The target is the bacterial protein PtsH: MTDYKILSRTTTIKNALGMHARPAAMIAKLALNATAAIWIGDGENRADASSIIDMLSLGCPKGYEVTLEAENEADMPILDSIKDIIDKGFGENLDG

The starting antibody Fv, numbered sequentially along each chain, is: VH: QVQLVQSGAEVKKPGASVKVSCKASGYTSTKYLIHWVRQAPGQGLEWMGYINPQRGTTKYAQNFQDRVTMTRDTSISTAYMELSRLRSDDTAVYYCAREGPGPVFSRFLEYWGQGTTVTVSS VL: DIVMSQSPSSLSASVGDRVTITCKSSQSIYDSELKKNRLAWYQQKPGKSPKLLIYWASNRASGVPDRFSGSGSGTDFTLTISSLQPEDFATYYCQQSLLSVTFGQGTKLEIK

Here is the predicted structure of the unmutated complex.
Amino acid sequence: MTDYKILSRTTTIKNALGMHARPAAMIAKLALNATAAIWIGDGENRADASSIIDMLSLGCPKGYEVTLEAENEADMPILDSIKDIIDKGFGENLDG
Amino acid sequence: QVQLVQSGAEVKKPGASVKVSCKASGYTSTKYLIHWVRQAPGQGLEWMGYINPQRGTTKYAQNFQDRVTMTRDTSISTAYMELSRLRSDDTAVYYCAREGPGPVFSRFLEYWGQGTTVTVSS
Amino acid sequence: DIVMSQSPSSLSASVGDRVTITCKSSQSIYDSELKKNRLAWYQQKPGKSPKLLIYWASNRASGVPDRFSGSGSGTDFTLTISSLQPEDFATYYCQQSLLSVTFGQGTKLEIK
Repeated sequence: MTDYKILSRTTTIKNALGMHARPAAMIAKLALNATAAIWIGDGENRADASSIIDMLSLGCPKGYEVTLEAENEADMPILDSIKDIIDKGFGENLDG
Repeated sequence: QVQLVQSGAEVKKPGASVKVSCKASGYTSTKYLIHWVRQAPGQGLEWMGYINPQRGTTKYAQNFQDRVTMTRDTSISTAYMELSRLRSDDTAVYYCAREGPGPVFSRFLEYWGQGTTVTVSS
Repeated sequence: DIVMSQSPSSLSASVGDRVTITCKSSQSIYDSELKKNRLAWYQQKPGKSPKLLIYWASNRASGVPDRFSGSGSGTDFTLTISSLQPEDFATYYCQQSLLSVTFGQGTKLEIK
């Protein structure tokens, strides 16, 4: 029996430079291990978290709230890891 | 302008299959889920499932799991729903719909195709 | 599965009337992560595709007249038409999206 669930988390972009190539690459590295799609959205658009180019087109600066969603419950550990690196500002400068 | 244009009406015999197409325009078709919903004559709306056009991944409603296949061709921005082993109670209008509003998986159905009538009769 | 129950099944009303349609879910459809109720309302006129009216319980979709409003939370939701117009005769459906997708059975609104 397949059970349908909507699996999401919210967080806020913390690093001064926002979603540039390095954060996008960090997210994509984690998302590529997922069994299904993981999505990141900014309130107007969304990107496949495995696609660096998609995430760069979002252009999420510091202070933007983002929503992460997994299509498959098995990917929640990966989604939570993505949330954690966002929460920590990707290890980047938080103030500019 | 967002549009979803579906293939034309189909008449089928019991035991056959039907494949309905849904061509998207006016937006980036791979960015949004496409849902399929049917409506038997005089009846309400019944959700069948969705496809993620970017990954080709699907989720099906439990009572269609063993008979429905949803696919897409991203090069022509088209989603497909195929229902096999048709029975007379599969007679319905079949709709595709794009998920929205907004970027979060809301699973609300913002834009709808015009519907495809499938009639299953012996 | 979450069952969506609408009432009434049908009603008749006059132009200018205030109409209320209710929808009850078998369990809460509040999404605690998004802090939103996962409920939508659709209008379907005869021979036409459904049209999204309300999403997230109370947000009007683009192009929907302001006489349509949604309210409620948890398990109990209402769609209100504040001043009924002749073009509002239709069947109205609620829909939840917390667990899978399910629709209410519909409420047919007839204009006297």

All structures and outcomes here are computed predictions, untested by experiment.

VH Phe105 rests against target Trp39, Arg46 and Glu69, and VL Arg38 against target Ile6. Does changing VH phenylalanine 105 to aspartate and VL arginine 38 to glycine enhance binding?

No, predicted binding falls sharply, so the starting sequence remains the working design. The mutant cannot be placed reliably on the target. Lost packing and a negative charge near target Glu69 are plausible causes.

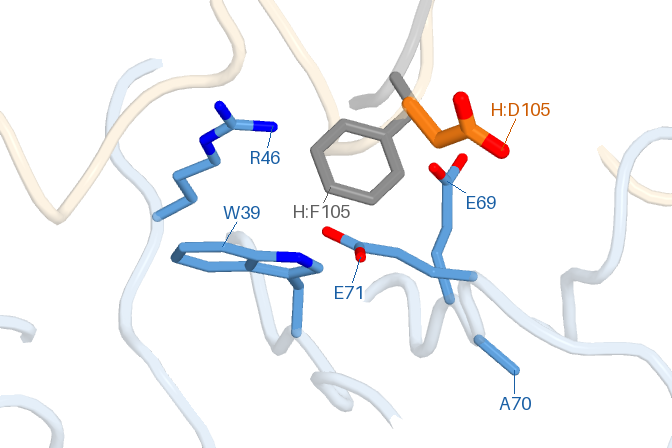
VH phenylalanine 105 to aspartate, with the old side chain gray, the new one orange, and target residues including Trp39, Arg46 and Glu69 blue. These views use one predicted model apiece and draw its polar contacts as dashes; the text goes by what most predictions agree on, which may be fewer bonds.

In CDR-H3, VH Pro103 touches target Gly43, and VH Val104 touches target Thr67. Is changing VH proline 103 to leucine and valine 104 to glutamine beneficial, detrimental or neutral?

It is predicted to be beneficial, and this becomes the working design. VH Leu103 packs against target Trp39, Ile40, Gly41, Arg46 and Thr67 and forms a backbone hydrogen bond with target Asp42, while VH Gln104 only grazes the surface. Leucine covering these strands probably outweighs contacts lost elsewhere, though neither change is tested alone.

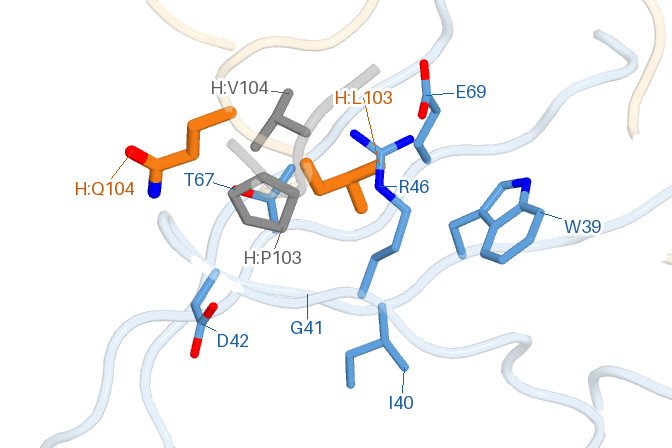
VH proline 103 to leucine and valine 104 to glutamine, beside target Trp39, Asp42 and Thr67.

VH Lys31 now skims target Trp39 and Arg46, and VH Gln104 skims target Asp42 and Gly43. What is the likely effect of changing VH lysine 31 to aspartate and glutamine 104 to threonine?

Predicted binding hardly moves, and the working design stays. VH Asp31 hydrogen-bonds through its backbone to target Arg46, and VH Thr104 bonds to the backbone of target Gly43 and Glu44. Reduced packing by VH Leu103 may offset these gains.

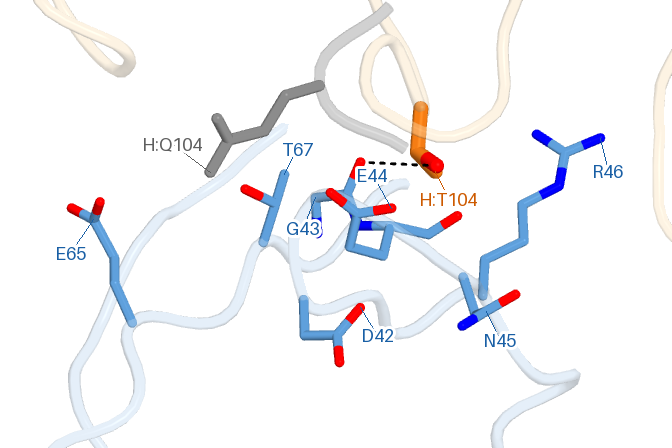
VH glutamine 104 to threonine, beside target Gly43, Glu44 and Arg46.

VH Arg107 forms a salt bridge with target Glu69 and, like VL Arg38, touches target Ile6. Which way does affinity move on changing VH arginine 107 to lysine and VL arginine 38 to serine?

Computed affinity moves steeply downward. Lysine keeps the salt bridge, but neither new residue holds target Ile6, and VH Leu103 and Ser106 lose hydrogen bonds. Preserving that charge pair is apparently not enough.

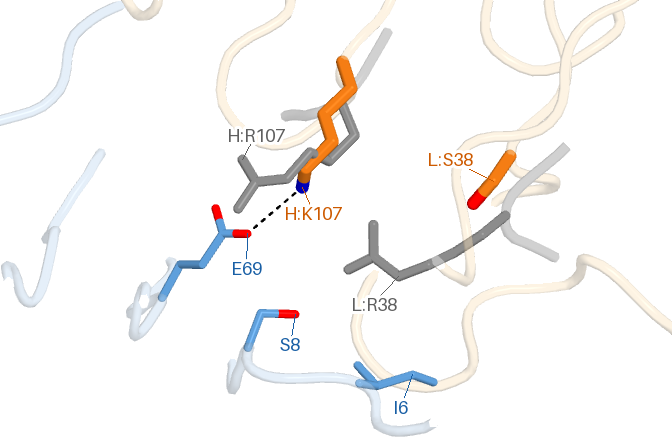
VH arginine 107 to lysine and VL arginine 38 to serine, beside target Ile6 and Glu69.

VH Leu33 brushes target Glu71, while VL Ser100 touches target Asp3 and pairs backbones with target Tyr4. Does changing VH leucine 33 to isoleucine and VL serine 100 to glycine make binding worse?

Yes, it is predicted to be worse. VH Ile33 reaches target Trp39, but VL Gly100 lets go of the target, perhaps because glycine loosens CDR-L3.

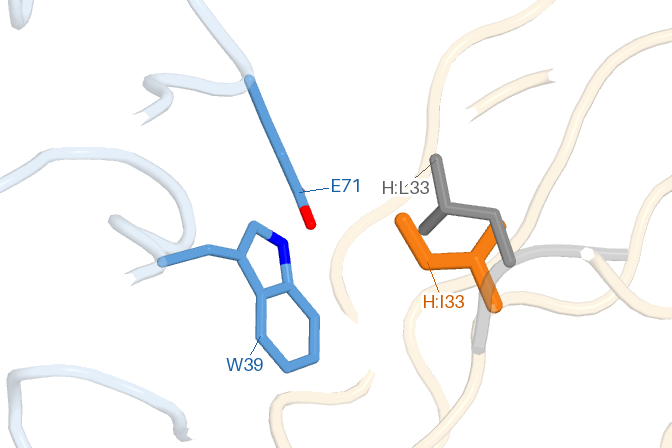
VH leucine 33 to isoleucine, beside target Trp39 and Glu71.

VH Glu99 forms a salt bridge with target Arg46, and VL Arg38 lies against target Ile6. Would you expect changing VH glutamate 99 to glycine and VL arginine 38 to lysine to destabilise the complex?

Yes, severe destabilisation is predicted, with no dependable binding geometry. Glycine cannot form the salt bridge, and lysine lacks arginine's flat guanidinium group, so either could contribute.

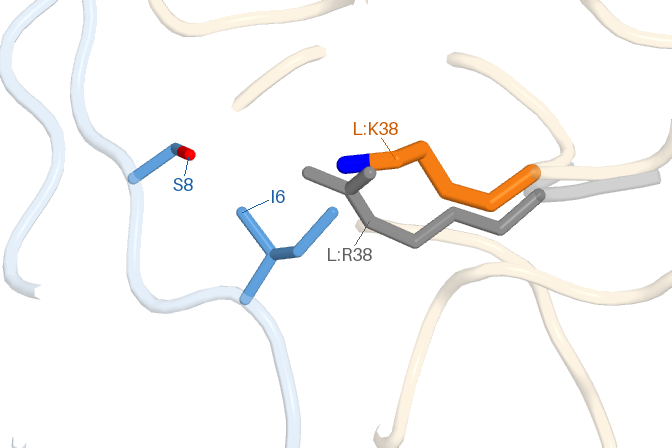
VL arginine 38 to lysine, overlaid on the working design's pose beside target Ile6 and Ser8.

VH Gly100 has no stable target contact, whereas VH Arg107 engages target Ile6 and Glu69. Does changing VH glycine 100 to arginine and arginine 107 to tyrosine enhance binding?

No, modelled binding is greatly reduced. VH Arg100 finds no partner, and VH Tyr107 trades the salt bridge for contact with target Tyr4. VH Leu103 also loses part of its grip, suggesting that the loop shifts.

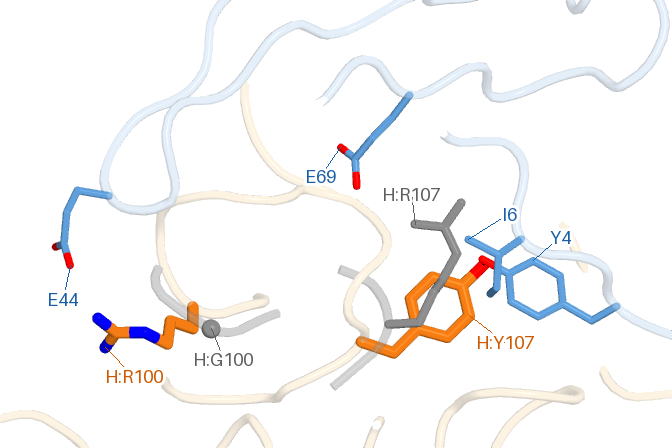
VH glycine 100 to arginine and arginine 107 to tyrosine, with target Tyr4, Ile6 and Glu69.

VH Pro101 grazes target Gly43 and Glu44, and VL Leu99 leans on target Lys5. Is changing VH proline 101 to arginine and VL leucine 99 to glycine beneficial, detrimental or neutral?

The prediction is beneficial, and both changes enter the working design. VH Arg101 hydrogen-bonds to target Asn45 and the Glu44 backbone. VL Gly99 makes little contact, but VL Ile2, Asp31 and Arg38 now engage target Tyr4, Ser8 and Glu69, respectively. A long hydrogen-bond donor plausibly suits the acidic target loop, while glycine may let VL settle differently.

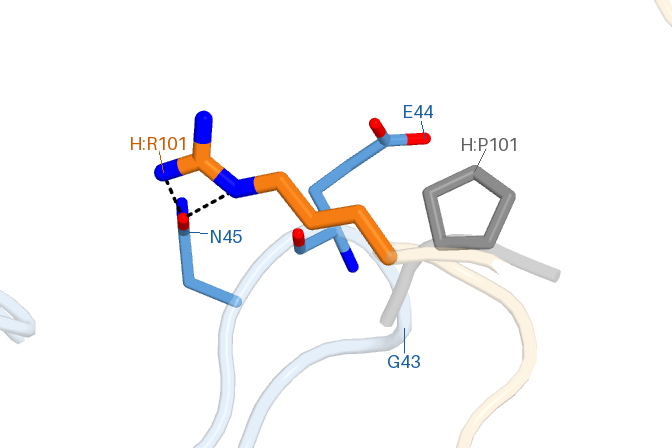
VH proline 101 to arginine, beside target Gly43, Glu44 and Asn45.

In CDR-L1, VL Glu33 lies along target Ile6, Ser8 and Arg9, and VL Arg38 forms a salt bridge with target Glu69. What is the likely effect of changing VL glutamate 33 to tyrosine and arginine 38 to alanine?

A loss in binding is predicted. Tyrosine keeps the same packing partners, but alanine makes no lasting contact. The missing salt bridge, along with the lost bond from VL Asp31 to target Ser8, may explain the decline.

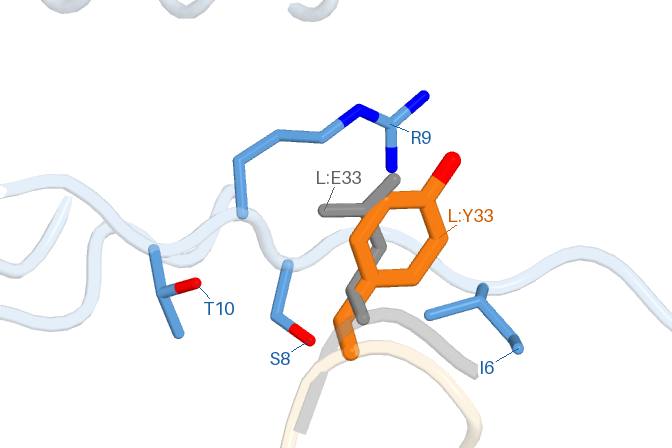
VL glutamate 33 to tyrosine, beside target Ile6, Ser8 and Arg9.

VH Asn52 in CDR-H2 hydrogen-bonds to target Glu71, as VL Asp31 does to target Ser8. Which way does affinity move on changing VH asparagine 52 to aspartate and VL aspartate 31 to proline?

Predicted affinity drops a long way. Both bonds vanish, leaving VH Asp52 brushing target Ala37 and VL Pro31 against target Ile6. Aspartate probably repels target Glu71, and proline's side chain cannot hydrogen-bond.

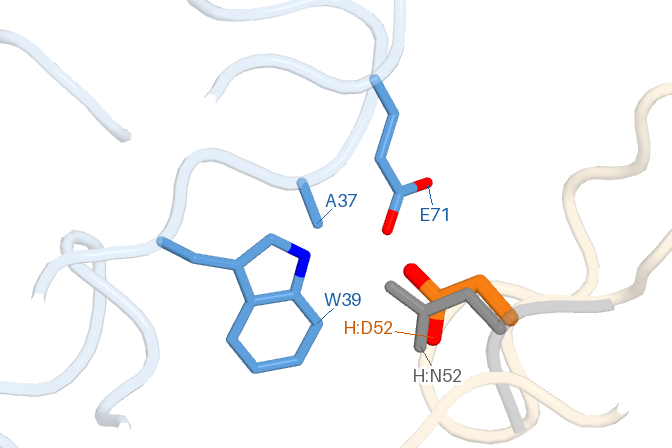
VH asparagine 52 to aspartate, beside target Ala37, Trp39 and Glu71.

In CDR-H1, the VH Lys31 backbone bonds to target Arg46, and VH Leu33 lightly contacts target Trp39, Arg46 and Glu71. Does changing VH lysine 31 to threonine and leucine 33 to isoleucine make binding worse?

No, computed binding is comparable, and the working design stays. Both new residues pack against target Trp39, seemingly an even exchange.

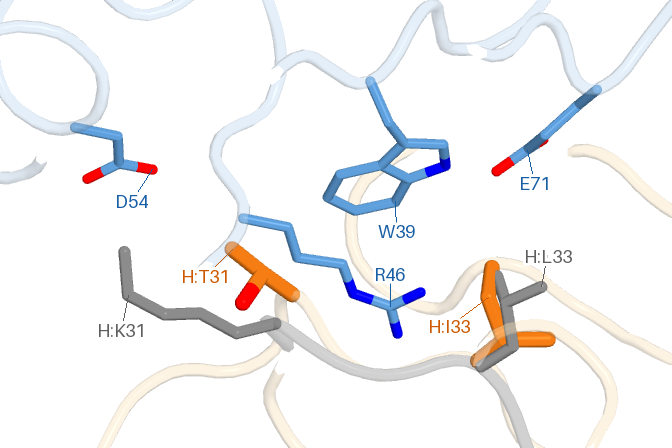
VH lysine 31 to threonine and leucine 33 to isoleucine, beside target Trp39 and Arg46.

VH Tyr50 just reaches target Glu71, and VL Glu33 covers target Ile6, Ser8 and Arg9. Would you expect changing VH tyrosine 50 to valine and VL glutamate 33 to aspartate to destabilise the complex?

Yes, the modelled complex is much less stable. VH Val50 grazes target Tyr4, and VL Asp33 gains a salt bridge with target Arg9. However, VL Asp31 and Arg38 lose their bonds to target Ser8 and Glu69, suggesting that the smaller side chains disturb how CDR-L1 sits.

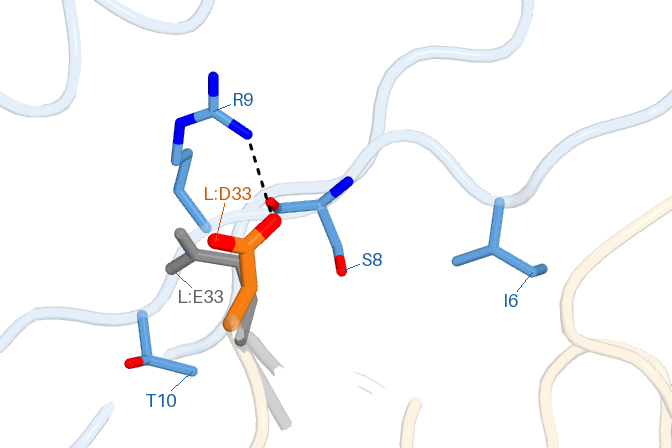
VL glutamate 33 to aspartate, beside target Ile6, Ser8 and Arg9.

VH Tyr50 still skims target Glu71, and VH Gln104 rests on target Arg46. Does changing VH tyrosine 50 to proline and glutamine 104 to valine enhance binding?

No, predicted binding is essentially unaltered, and neither change is kept. VH Pro50 has no stable contact, while VH Val104 packs against target Gly43, Asn45 and Arg46, possibly balancing hydrogen bonds lost elsewhere.

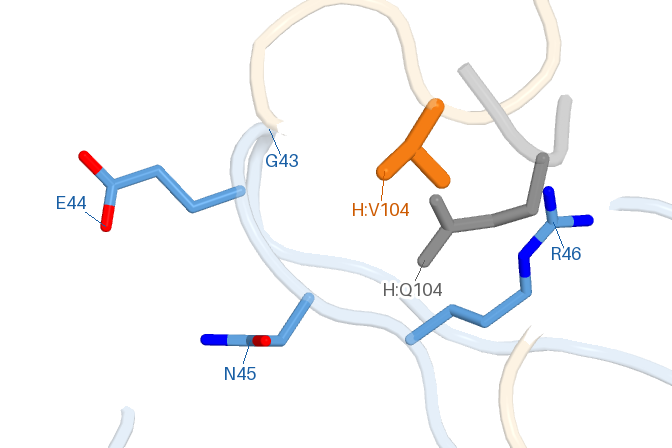
VH glutamine 104 to valine, beside target Gly43, Asn45 and Arg46.

VL Arg38 pairs with target Glu69, and VL Gly99 brushes target Tyr4. Is changing VL arginine 38 to alanine and glycine 99 to serine beneficial, detrimental or neutral?

It is predicted to be strongly detrimental, and no trustworthy pose emerges. The earlier mutant with VL Ala38 suffers less, so either VL Ser99 adds harm here or VL Tyr33 softens the loss there.

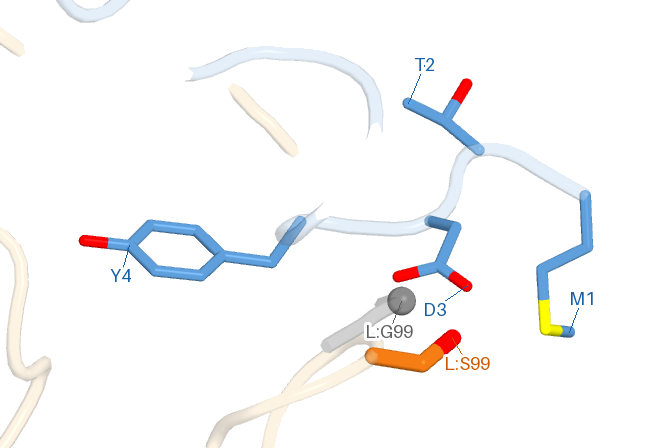
VL glycine 99 to serine, with target Asp3 and Tyr4.

VH Tyr32 packs against target Arg46, while VL Lys36 has no consistent partner. What is the likely effect of changing VH tyrosine 32 to glutamine and VL lysine 36 to arginine?

A gain in binding is predicted, and the working design takes both. VH Gln32 only grazes target Arg46 and VL Arg36 remains unengaged, so their own contacts do not explain it. The benefit may be indirect, as neighbouring VH Lys31 now packs against target Trp39 and Arg46.

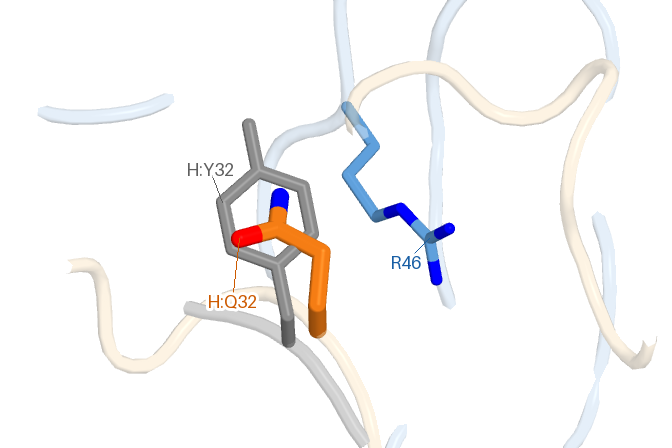
VH tyrosine 32 to glutamine, beside target Arg46.

This mutant is the best design overall and is predicted to bind far better than the start. It carries VH Gln32, Arg101, Leu103 and Gln104 with VL Arg36 and Gly99: VH: QVQLVQSGAEVKKPGASVKVSCKASGYTSTKQLIHWVRQAPGQGLEWMGYINPQRGTTKYAQNFQDRVTMTRDTSISTAYMELSRLRSDDTAVYYCAREGRGLQFSRFLEYWGQGTTVTVSS VL: DIVMSQSPSSLSASVGDRVTITCKSSQSIYDSELKRNRLAWYQQKPGKSPKLLIYWASNRASGVPDRFSGSGSGTDFTLTISSLQPEDFATYYCQQSLGSVTFGQGTKLEIK

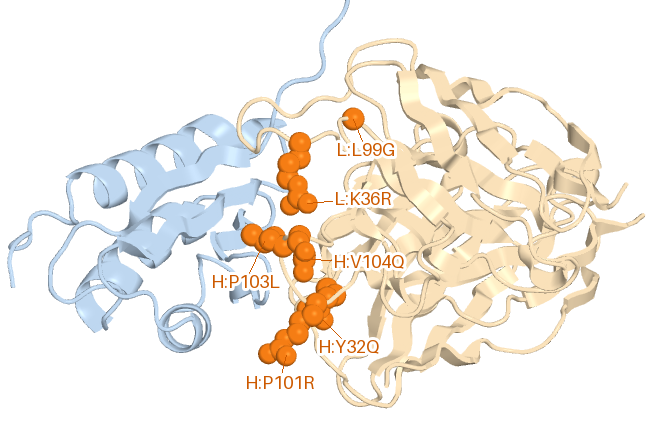
The final complex, with the target pale blue, the binder pale orange and side chains that differ from the start as orange spheres.

Against PtsH, the predictions favor a hydrophobic contact surrounded by matched polar groups. VH Leu103 covers target Trp39 through Gly41, acidic VH Glu99 meets target Arg46, and VH Arg101 donates hydrogen bonds around target Asn45. Target Glu69 is best served by arginines at VH 107 and VL 38, and target Glu71 by neutral donors, VH Asn52 and Thr57. Basic VH Arg55 and Lys31 pair with target Asp48 and Asp54. VL Asp31 and Glu33 supply hydrogen bonding and packing around target Ser8, while hydrophobic VL Ile2 and Leu98 cover target Tyr4.

Because the changes come in pairs, individual preferences remain inferences. VH 31 and 104 appear tolerant, whereas every mutant replacing VL Arg38 has weaker predicted binding. The predictions also argue against placing acids near target Glu69 or Glu71, shortening VL Glu33, or putting glycine at VH 99 or VL 100.